User: The target is a bacterial RiboL-PSP-HEPN domain-containing protein: MEEPKRHVINLDALPKMYPTHSHEPIFWESLGRVVATFGFLEETLTKAIFAFTGTKPYSEEEVQKALDNWERKLQKALSDQLCNLIDTYGKAVREHPDATISNLDKLLEQLKEASKMRNVICHGSWRTPNSEGASVPFFVNRQQEKFDTAIDVDYLLQLQKSVSELICAVIDTVTHMGWQFPGSSGPGRIIWESQDHRSDLR

The starting nanobody, numbered sequentially, is: QVKLEESGGGLVQAGGSLRLSCAASGRTFSIDNMGWFRQTPGKERELVAAILIGFGLTHYADSVKGRFTISRDNAKSTVYLQMNSLKPEDTAVYYCAARRLLSEWDYWGPGTQVTVSS

Folding the sequences together gives this model.
Amino acid sequence: MEEPKRHVINLDALPKMYPTHSHEPIFWESLGRVVATFGFLEETLTKAIFAFTGTKPYSEEEVQKALDNWERKLQKALSDQLCNLIDTYGKAVREHPDATISNLDKLLEQLKEASKMRNVICHGSWRTPNSEGASVPFFVNRQQEKFDTAIDVDYLLQLQKSVSELICAVIDTVTHMGWQFPGSSGPGRIIWESQDHRSDLR
Amino acid sequence: QVKLEESGGGLVQAGGSLRLSCAASGRTFSIDNMGWFRQTPGKERELVAAILIGFGLTHYADSVKGRFTISRDNAKSTVYLQMNSLKPEDTAVYYCAARRLLSEWDYWGPGTQVTVSS
Repeated sequence: MEEPKRHVINLDALPKMYPTHSHEPIFWESLGRVVATFGFLEETLTKAIFAFTGTKPYSEEEVQKALDNWERKLQKALSDQLCNLIDTYGKAVREHPDATISNLDKLLEQLKEASKMRNVICHGSWRTPNSEGASVPFFVNRQQEKFDTAIDVDYLLQLQKSVSELICAVIDTVTHMGWQFPGSSGPGRIIWESQDHRSDLR
Repeated sequence: QVKLEESGGGLVQAGGSLRLSCAASGRTFSIDNMGWFRQTPGKERELVAAILIGFGLTHYADSVKGRFTISRDNAKSTVYLQMNSLKPEDTAVYYCAARRLLSEWDYWGPGTQVTVSS
């Protein structure tokens, strides 16, 4: 019986595109589009947070406190999981005295479901697909619970479409107020020009 | 505590259709994933279809793809399994199950018999 040897990985012996080599290119295209769509959802939520916090009436003292809080929450949202961004968005809408968003709880529930799938998609380790082109990504959450669903191209396309619909629903909550969505050329009142924070602070 | 109750099982000829319903009651706010399992004597329960209740993402076992459809009502307290083009191999006890996504399937209905005659 030979004794165990210590080994170093021979990079030249690995398959091309290791470890992504086992899935068909369409799978990776679909996955990439899902990842990109989640990135746009995060930007959309950040802009919606800006709209609902930036249009809220404040006293002079409250404006400085609100700006400090907003900057901290925005930095946390940019560095934190999507779930925290969704909570911040929900709070921003609920605390706006003029907001008339119907079905906000349903939208937040849908966003939170999407964030669970975002974590699986972005942090899971993809395994060799079965004969139908599906694989169960290895993903374990903080509670040590393991993801157990085989994901194929159809599943990824469903997810991409659903996240796109959520993006539109978030944008709608802003434009429903009559406001132009931040950074867009769409309809509505331009809220950063109407909310001169330096003038109001004084 | 979530309570699940299935309905819609029965006897049907091959090629026919059935629709199963599962009503959830109790503290349903903690569940976001529901599904249908089936079991034949001497075999383990197998997942047939599952849905994320909030935004409707669906998954199916390969053996039922194209024939079965899982759906939910707008209130998210009832899920359905539409079973078309039934085969004798689909004969089983069908169970509704619910969980929080990634958790164990902790909530189960009592099951409903589906029998497909040739």

Reply: All structures and binding changes here are computed predictions, not measurements.

User: What do the binder substitutions Ile53→Tyr and Leu102→Lys do?

Reply: Ile53 in CDR2 grazes target Glu113, while Leu102 in CDR3 rests against target Phe139, Asn141 and Phe147. The pair ranks far worse than the start, with no reliable binding pose. Lysine's charge probably suits that aromatic patch poorly, though tyrosine may contribute.

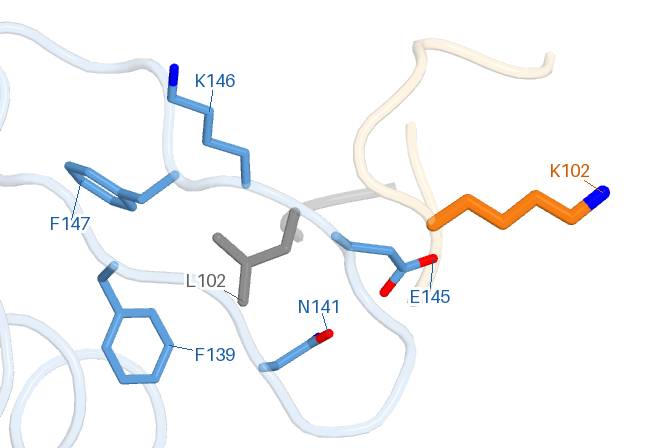
Leu102→Lys overlaid on the earlier pose near target Phe139 and Phe147, with the old side chain gray, the new orange and target residues blue. These views use one predicted model apiece and draw its polar contacts as dashes; some don't hold up in repeat predictions, and the text doesn't count them.

User: What about Phe55→Asn with Arg99→Leu?

Reply: Phe55 in CDR2 lies against the target's helical residues Gln110, Glu113, Ala114, Leu159 and Ser162. Arg99 in CDR3 forms a salt bridge with target Asp148. Computed binding drops steeply, and the starting design remains the incumbent. No convincing complex forms, perhaps because nonpolar packing and a charge pair vanish together.

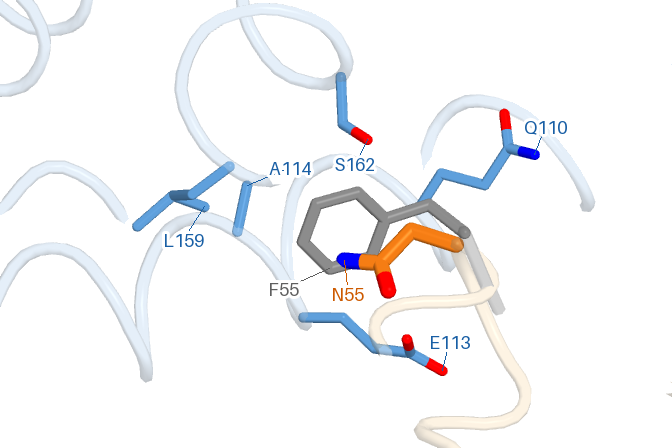
Phe55→Asn on the earlier pose, near target Ala114 and Leu159.

User: And Gly54→Ala with Leu102→Phe?

Reply: Gly54 in CDR2 makes backbone hydrogen bonds to target Gln110 and Glu113, and Leu102 occupies the aromatic patch. This variant is expected to be a stronger binder and becomes the incumbent.

Ala54 keeps those bonds and adds packing against target Glu109, Gln110 and Glu113. Phe102 meets target Val120, Phe139, Glu145 and Phe147, while binder Leu57 gains contact with target Met117. Both larger side chains plausibly fill space better, but neither can be credited alone.

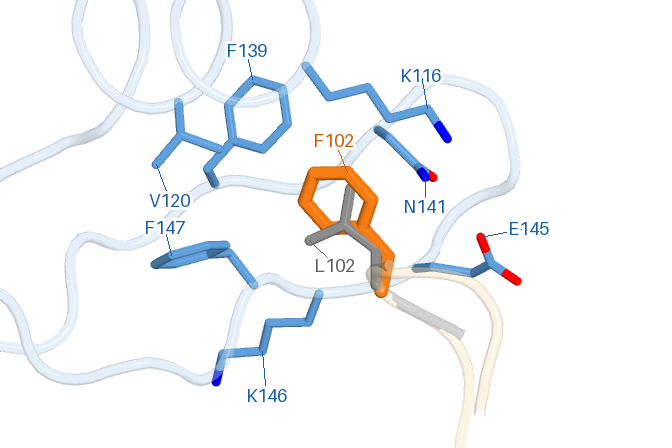
Leu102→Phe among target Val120, Phe139 and Phe147.

User: How do Arg99→His and Arg100→Gly fare from there?

Reply: These CDR3 arginines pair with target Asp148 and Glu145, respectively. The predicted loss is large, and the binder's placement becomes uncertain. Removing both salt bridges may explain it, and glycine could also loosen the loop.

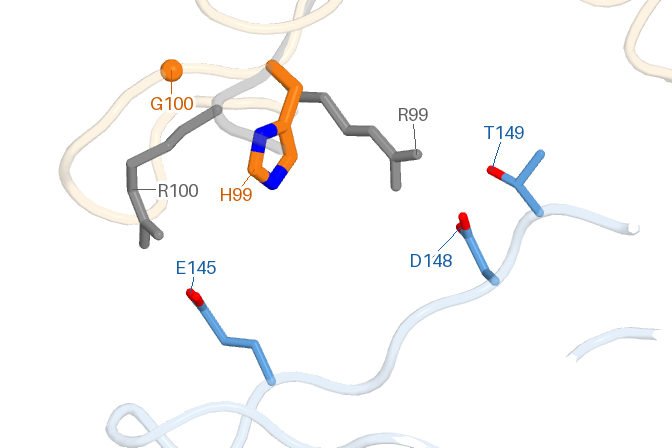
Arg99→His and Arg100→Gly on the earlier pose, near target Glu145 and Asp148.

User: What follows from Leu57→Glu and Arg99→Tyr?

Reply: Leu57 in CDR2 nestles among target Met117, Tyr155, Gln158 and Leu159, and Arg99 pairs with target Asp148. This step ranks far worse and yields no dependable pose. Partly burying a carboxylate is probably costly, as is losing the salt bridge.

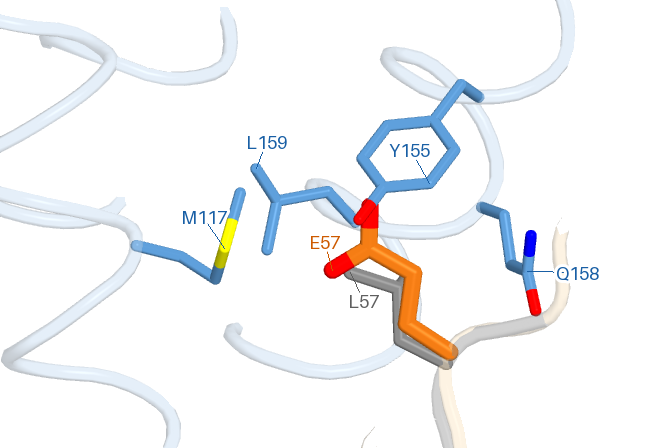
Leu57→Glu on the earlier pose, near target Met117, Tyr155 and Leu159.

User: And Ala54→Asp with Arg99→Leu?

Reply: Ala54 touches target Glu109, Gln110 and Glu113, while Arg99 offsets target Asp148. Computed binding falls sharply, leaving the new contacts unclear. The glutamates may repel aspartate, although the missing arginine could also account for the result.

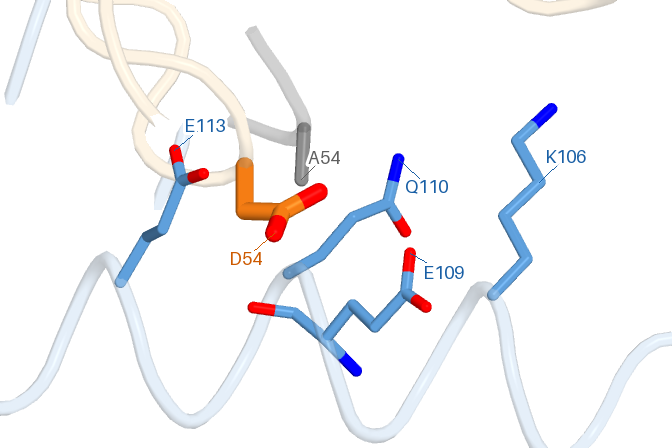
Ala54→Asp on the earlier pose, beside target Glu109 and Glu113.

User: What about Phe102→Trp and Trp105→Asn?

Reply: Phe102 sits against the target's aromatic patch, and Trp105, also in CDR3, only brushes target Asp148. The variant is expected to be a much weaker binder, with no settled pose. Tryptophan may be too large for the patch, or Trp105 may support the loop's shape.

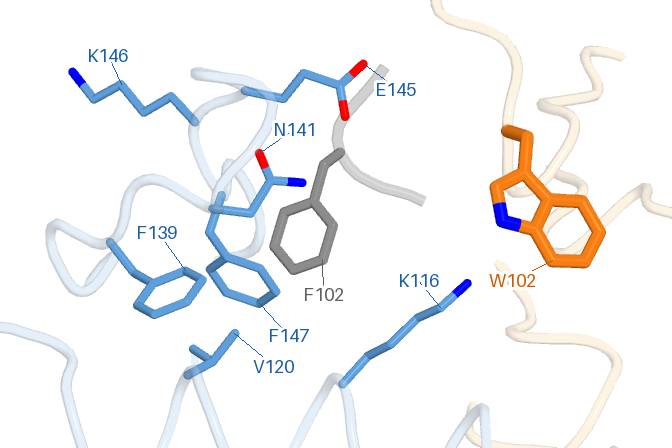
Phe102→Trp on the earlier pose, near target Val120, Phe139 and Phe147.

User: How about Ala54→Lys with Arg100→Asn?

Reply: Ala54 lies against target Glu109, Gln110 and Glu113, and Arg100 bridges to target Glu145. The pair ranks worse than the incumbent. Lys54 retains the backbone bonds but packs only against Glu113, while Asn100 merely skims target Lys116. Lysine gains no salt bridge despite its acidic neighbours, so apparently nothing offsets the lost contacts.

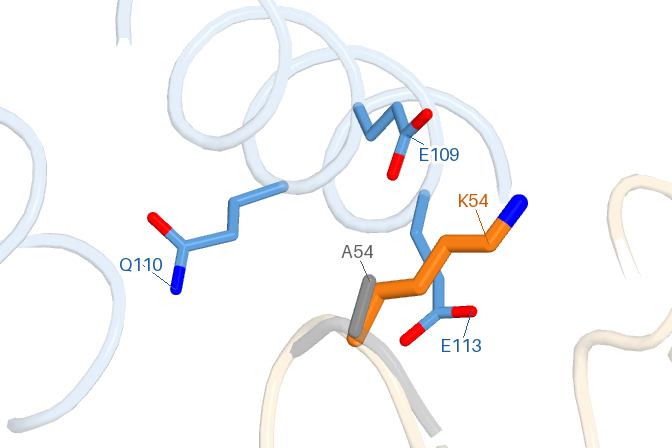
Ala54→Lys beside target Glu109, Gln110 and Glu113.

User: And Phe55→Leu with Arg100→Ser?

Reply: In the incumbent, Phe55 contacts target Glu113, Ala114, Leu159, Ser162 and Leu166, and Arg100 pairs with target Glu145. This step brings a predicted gain, and both substitutions carry forward.

Leu55 meets target Gln110, Glu113 and Ala114, keeping a backbone hydrogen bond to Glu113. Ser100 has no lasting partner. Binder Leu52 gains contact with target Glu113, while binder Ala54, Leu57 and His59 lose target Glu109, Met117 and Ala150, respectively. These contacts do not readily explain the gain, but the Arg100 salt bridge appears dispensable here.

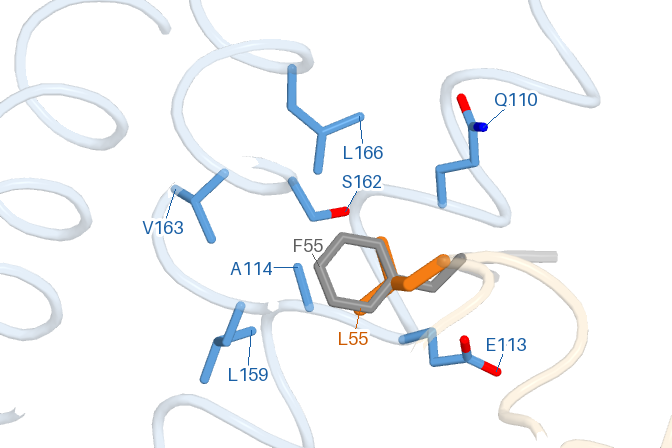
Phe55→Leu near target Gln110, Glu113 and Ala114.

User: What do Ala54→Asn and Leu55→Gln do?

Reply: Both current residues lean on target Gln110 and Glu113, and Leu55 also reaches target Ala114. Computed binding goes down heavily, with no trustworthy pose. The amides may shed water without finding compensating hydrogen bonds.

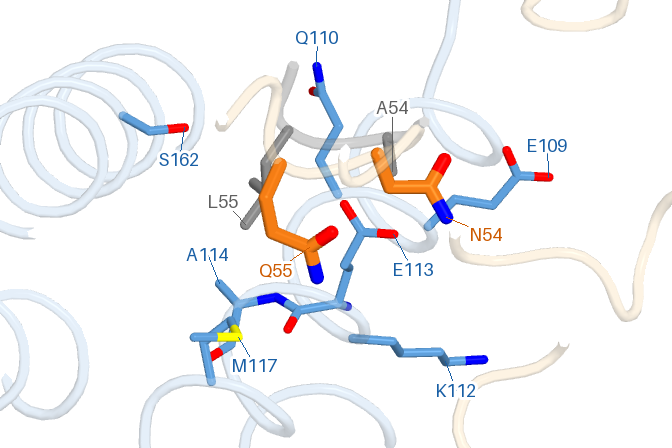
Ala54→Asn and Leu55→Gln on the earlier pose, near target Gln110 and Glu113.

User: And Leu55→Tyr with Leu57→Trp?

Reply: Leu55 sits by target Ala114, and Leu57 by target Tyr155, Gln158 and Leu159. The variant ranks far worse and cannot be placed reliably. Crowding is plausible. Since position 55 accommodates phenylalanine, tryptophan's bulk or tyrosine's hydroxyl seems a likelier problem than a ring at 55.

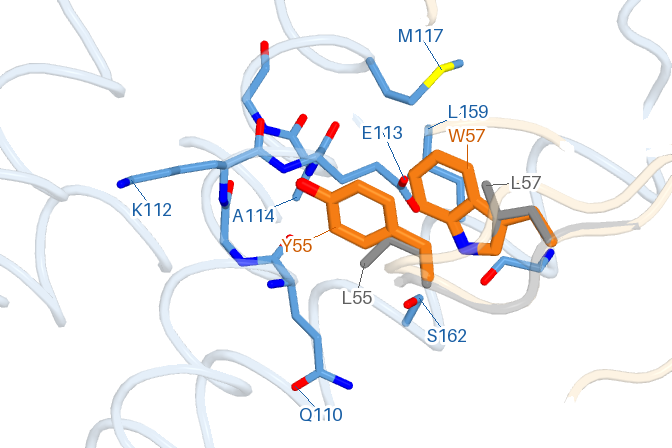
Leu55→Tyr and Leu57→Trp on the earlier pose, near target Ala114 and Leu159.

User: What about Gly56→Leu and Leu57→Arg?

Reply: Gly56 lightly touches target Gln158, and Leu57 covers the same helix around Tyr155 and Leu159. There is a large predicted loss, without a credible pose. The CDR2 turn may need glycine's flexibility, and arginine brings charge to a largely nonpolar contact.

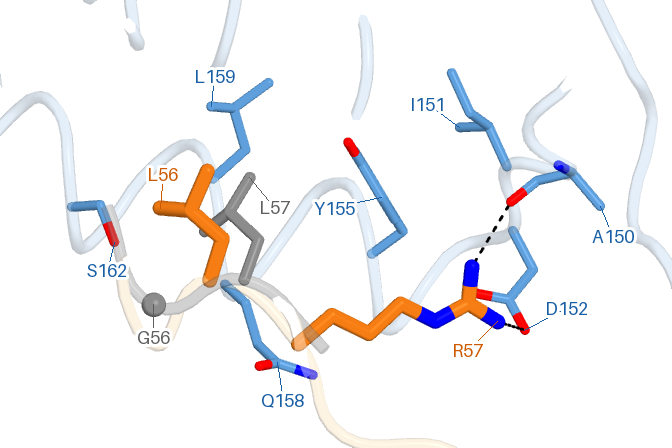
Gly56→Leu and Leu57→Arg near target Tyr155, Gln158 and Leu159.

User: How do Leu55→His and Leu57→Phe compare?

Reply: These leucines contact the target helices around Ala114 and Leu159, respectively. The pair is expected to bind much more weakly, and its arrangement is unresolved. Histidine may be too polar at 55, or phenylalanine too bulky at 57.

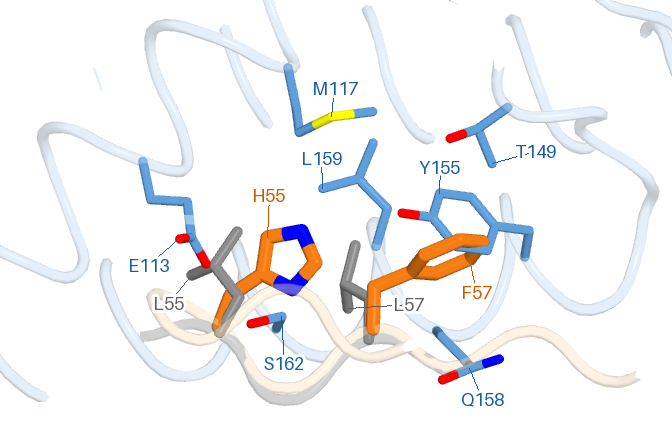
Leu55→His and Leu57→Phe on the earlier pose, near target Glu113 and Tyr155.

User: And Leu55→Lys with Phe102→Arg?

Reply: Leu55 adjoins target Gln110, Glu113 and Ala114, while Phe102 now contacts target Val120, Phe139, Asn141, Glu145 and Phe147. Computed binding plunges, and no clear pose emerges. Even with glutamates nearby, positive charges probably cannot replace hydrophobic packing.

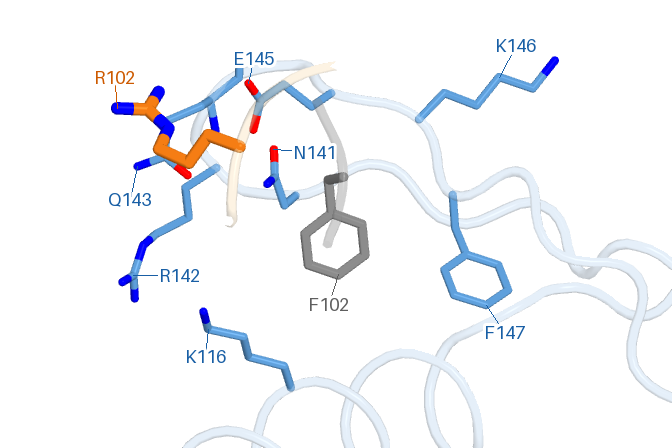
Phe102→Arg on the earlier pose, near target Asn141, Glu145 and Phe147.

User: What about Leu52→Ile with Leu55→Lys?

Reply: Leu52 in CDR2 rests on target Glu113 and Met117, and Leu55 on the same helix around Ala114. This step ranks far worse, with the interface left uncertain. Lysine at 55, shared with the previous step, is a suspect, but isoleucine's different branching may also matter.

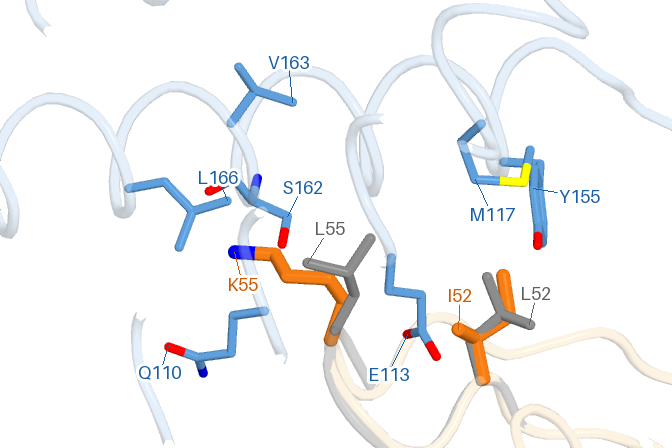
Leu52→Ile and Leu55→Lys on the earlier pose, near target Glu113 and Met117.

User: Which design is best overall?

Reply: The incumbent carrying Gly54→Ala, Phe55→Leu, Arg100→Ser and Leu102→Phe ranks better than the start, with moderate confidence in its predicted interface. Its sequence is: QVKLEESGGGLVQAGGSLRLSCAASGRTFSIDNMGWFRQTPGKERELVAAILIALGLTHYADSVKGRFTISRDNAKSTVYLQMNSLKPEDTAVYYCAARSLFSEWDYWGPGTQVTVSS

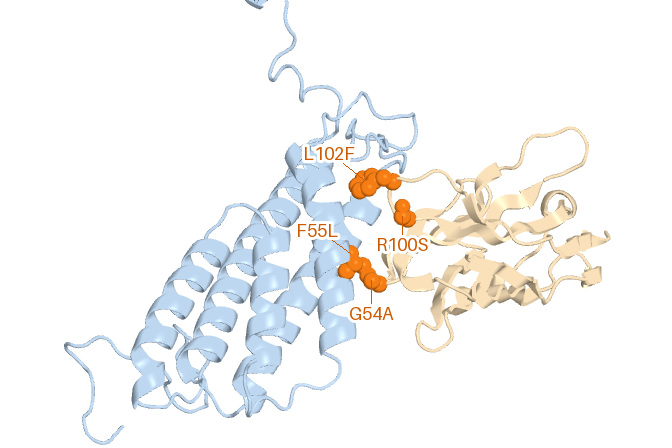
The final complex, with the target pale blue, the binder pale orange and side chains differing from the start as orange spheres.

User: What does this target want from a binder?

Reply: The predictions favor modestly sized nonpolar CDR2 side chains against the target's helices: Leu52 by Met117, Ala54 and Leu55 by Gln110 and Glu113, and Leu57 by Tyr155 and Leu159. Backbone hydrogen bonds at binder positions 54 and 55 accompany this packing, and binder Thr58 bonds to target Gln158.

In CDR3, they favor Phe102 against target Phe139 and Phe147, with Leu101 on target Lys116 and Met117. Binder Arg99 and Asp32 keep salt bridges to target Asp148 and Lys116, respectively, whereas position 100 can do without one.

They disfavor variants with charge at 54, 55, 57 or 102, polar replacements at 54 or 55, rings at 57, tryptophan at 102, or no Arg99. Because every step pairs two substitutions, each single-position preference remains an inference.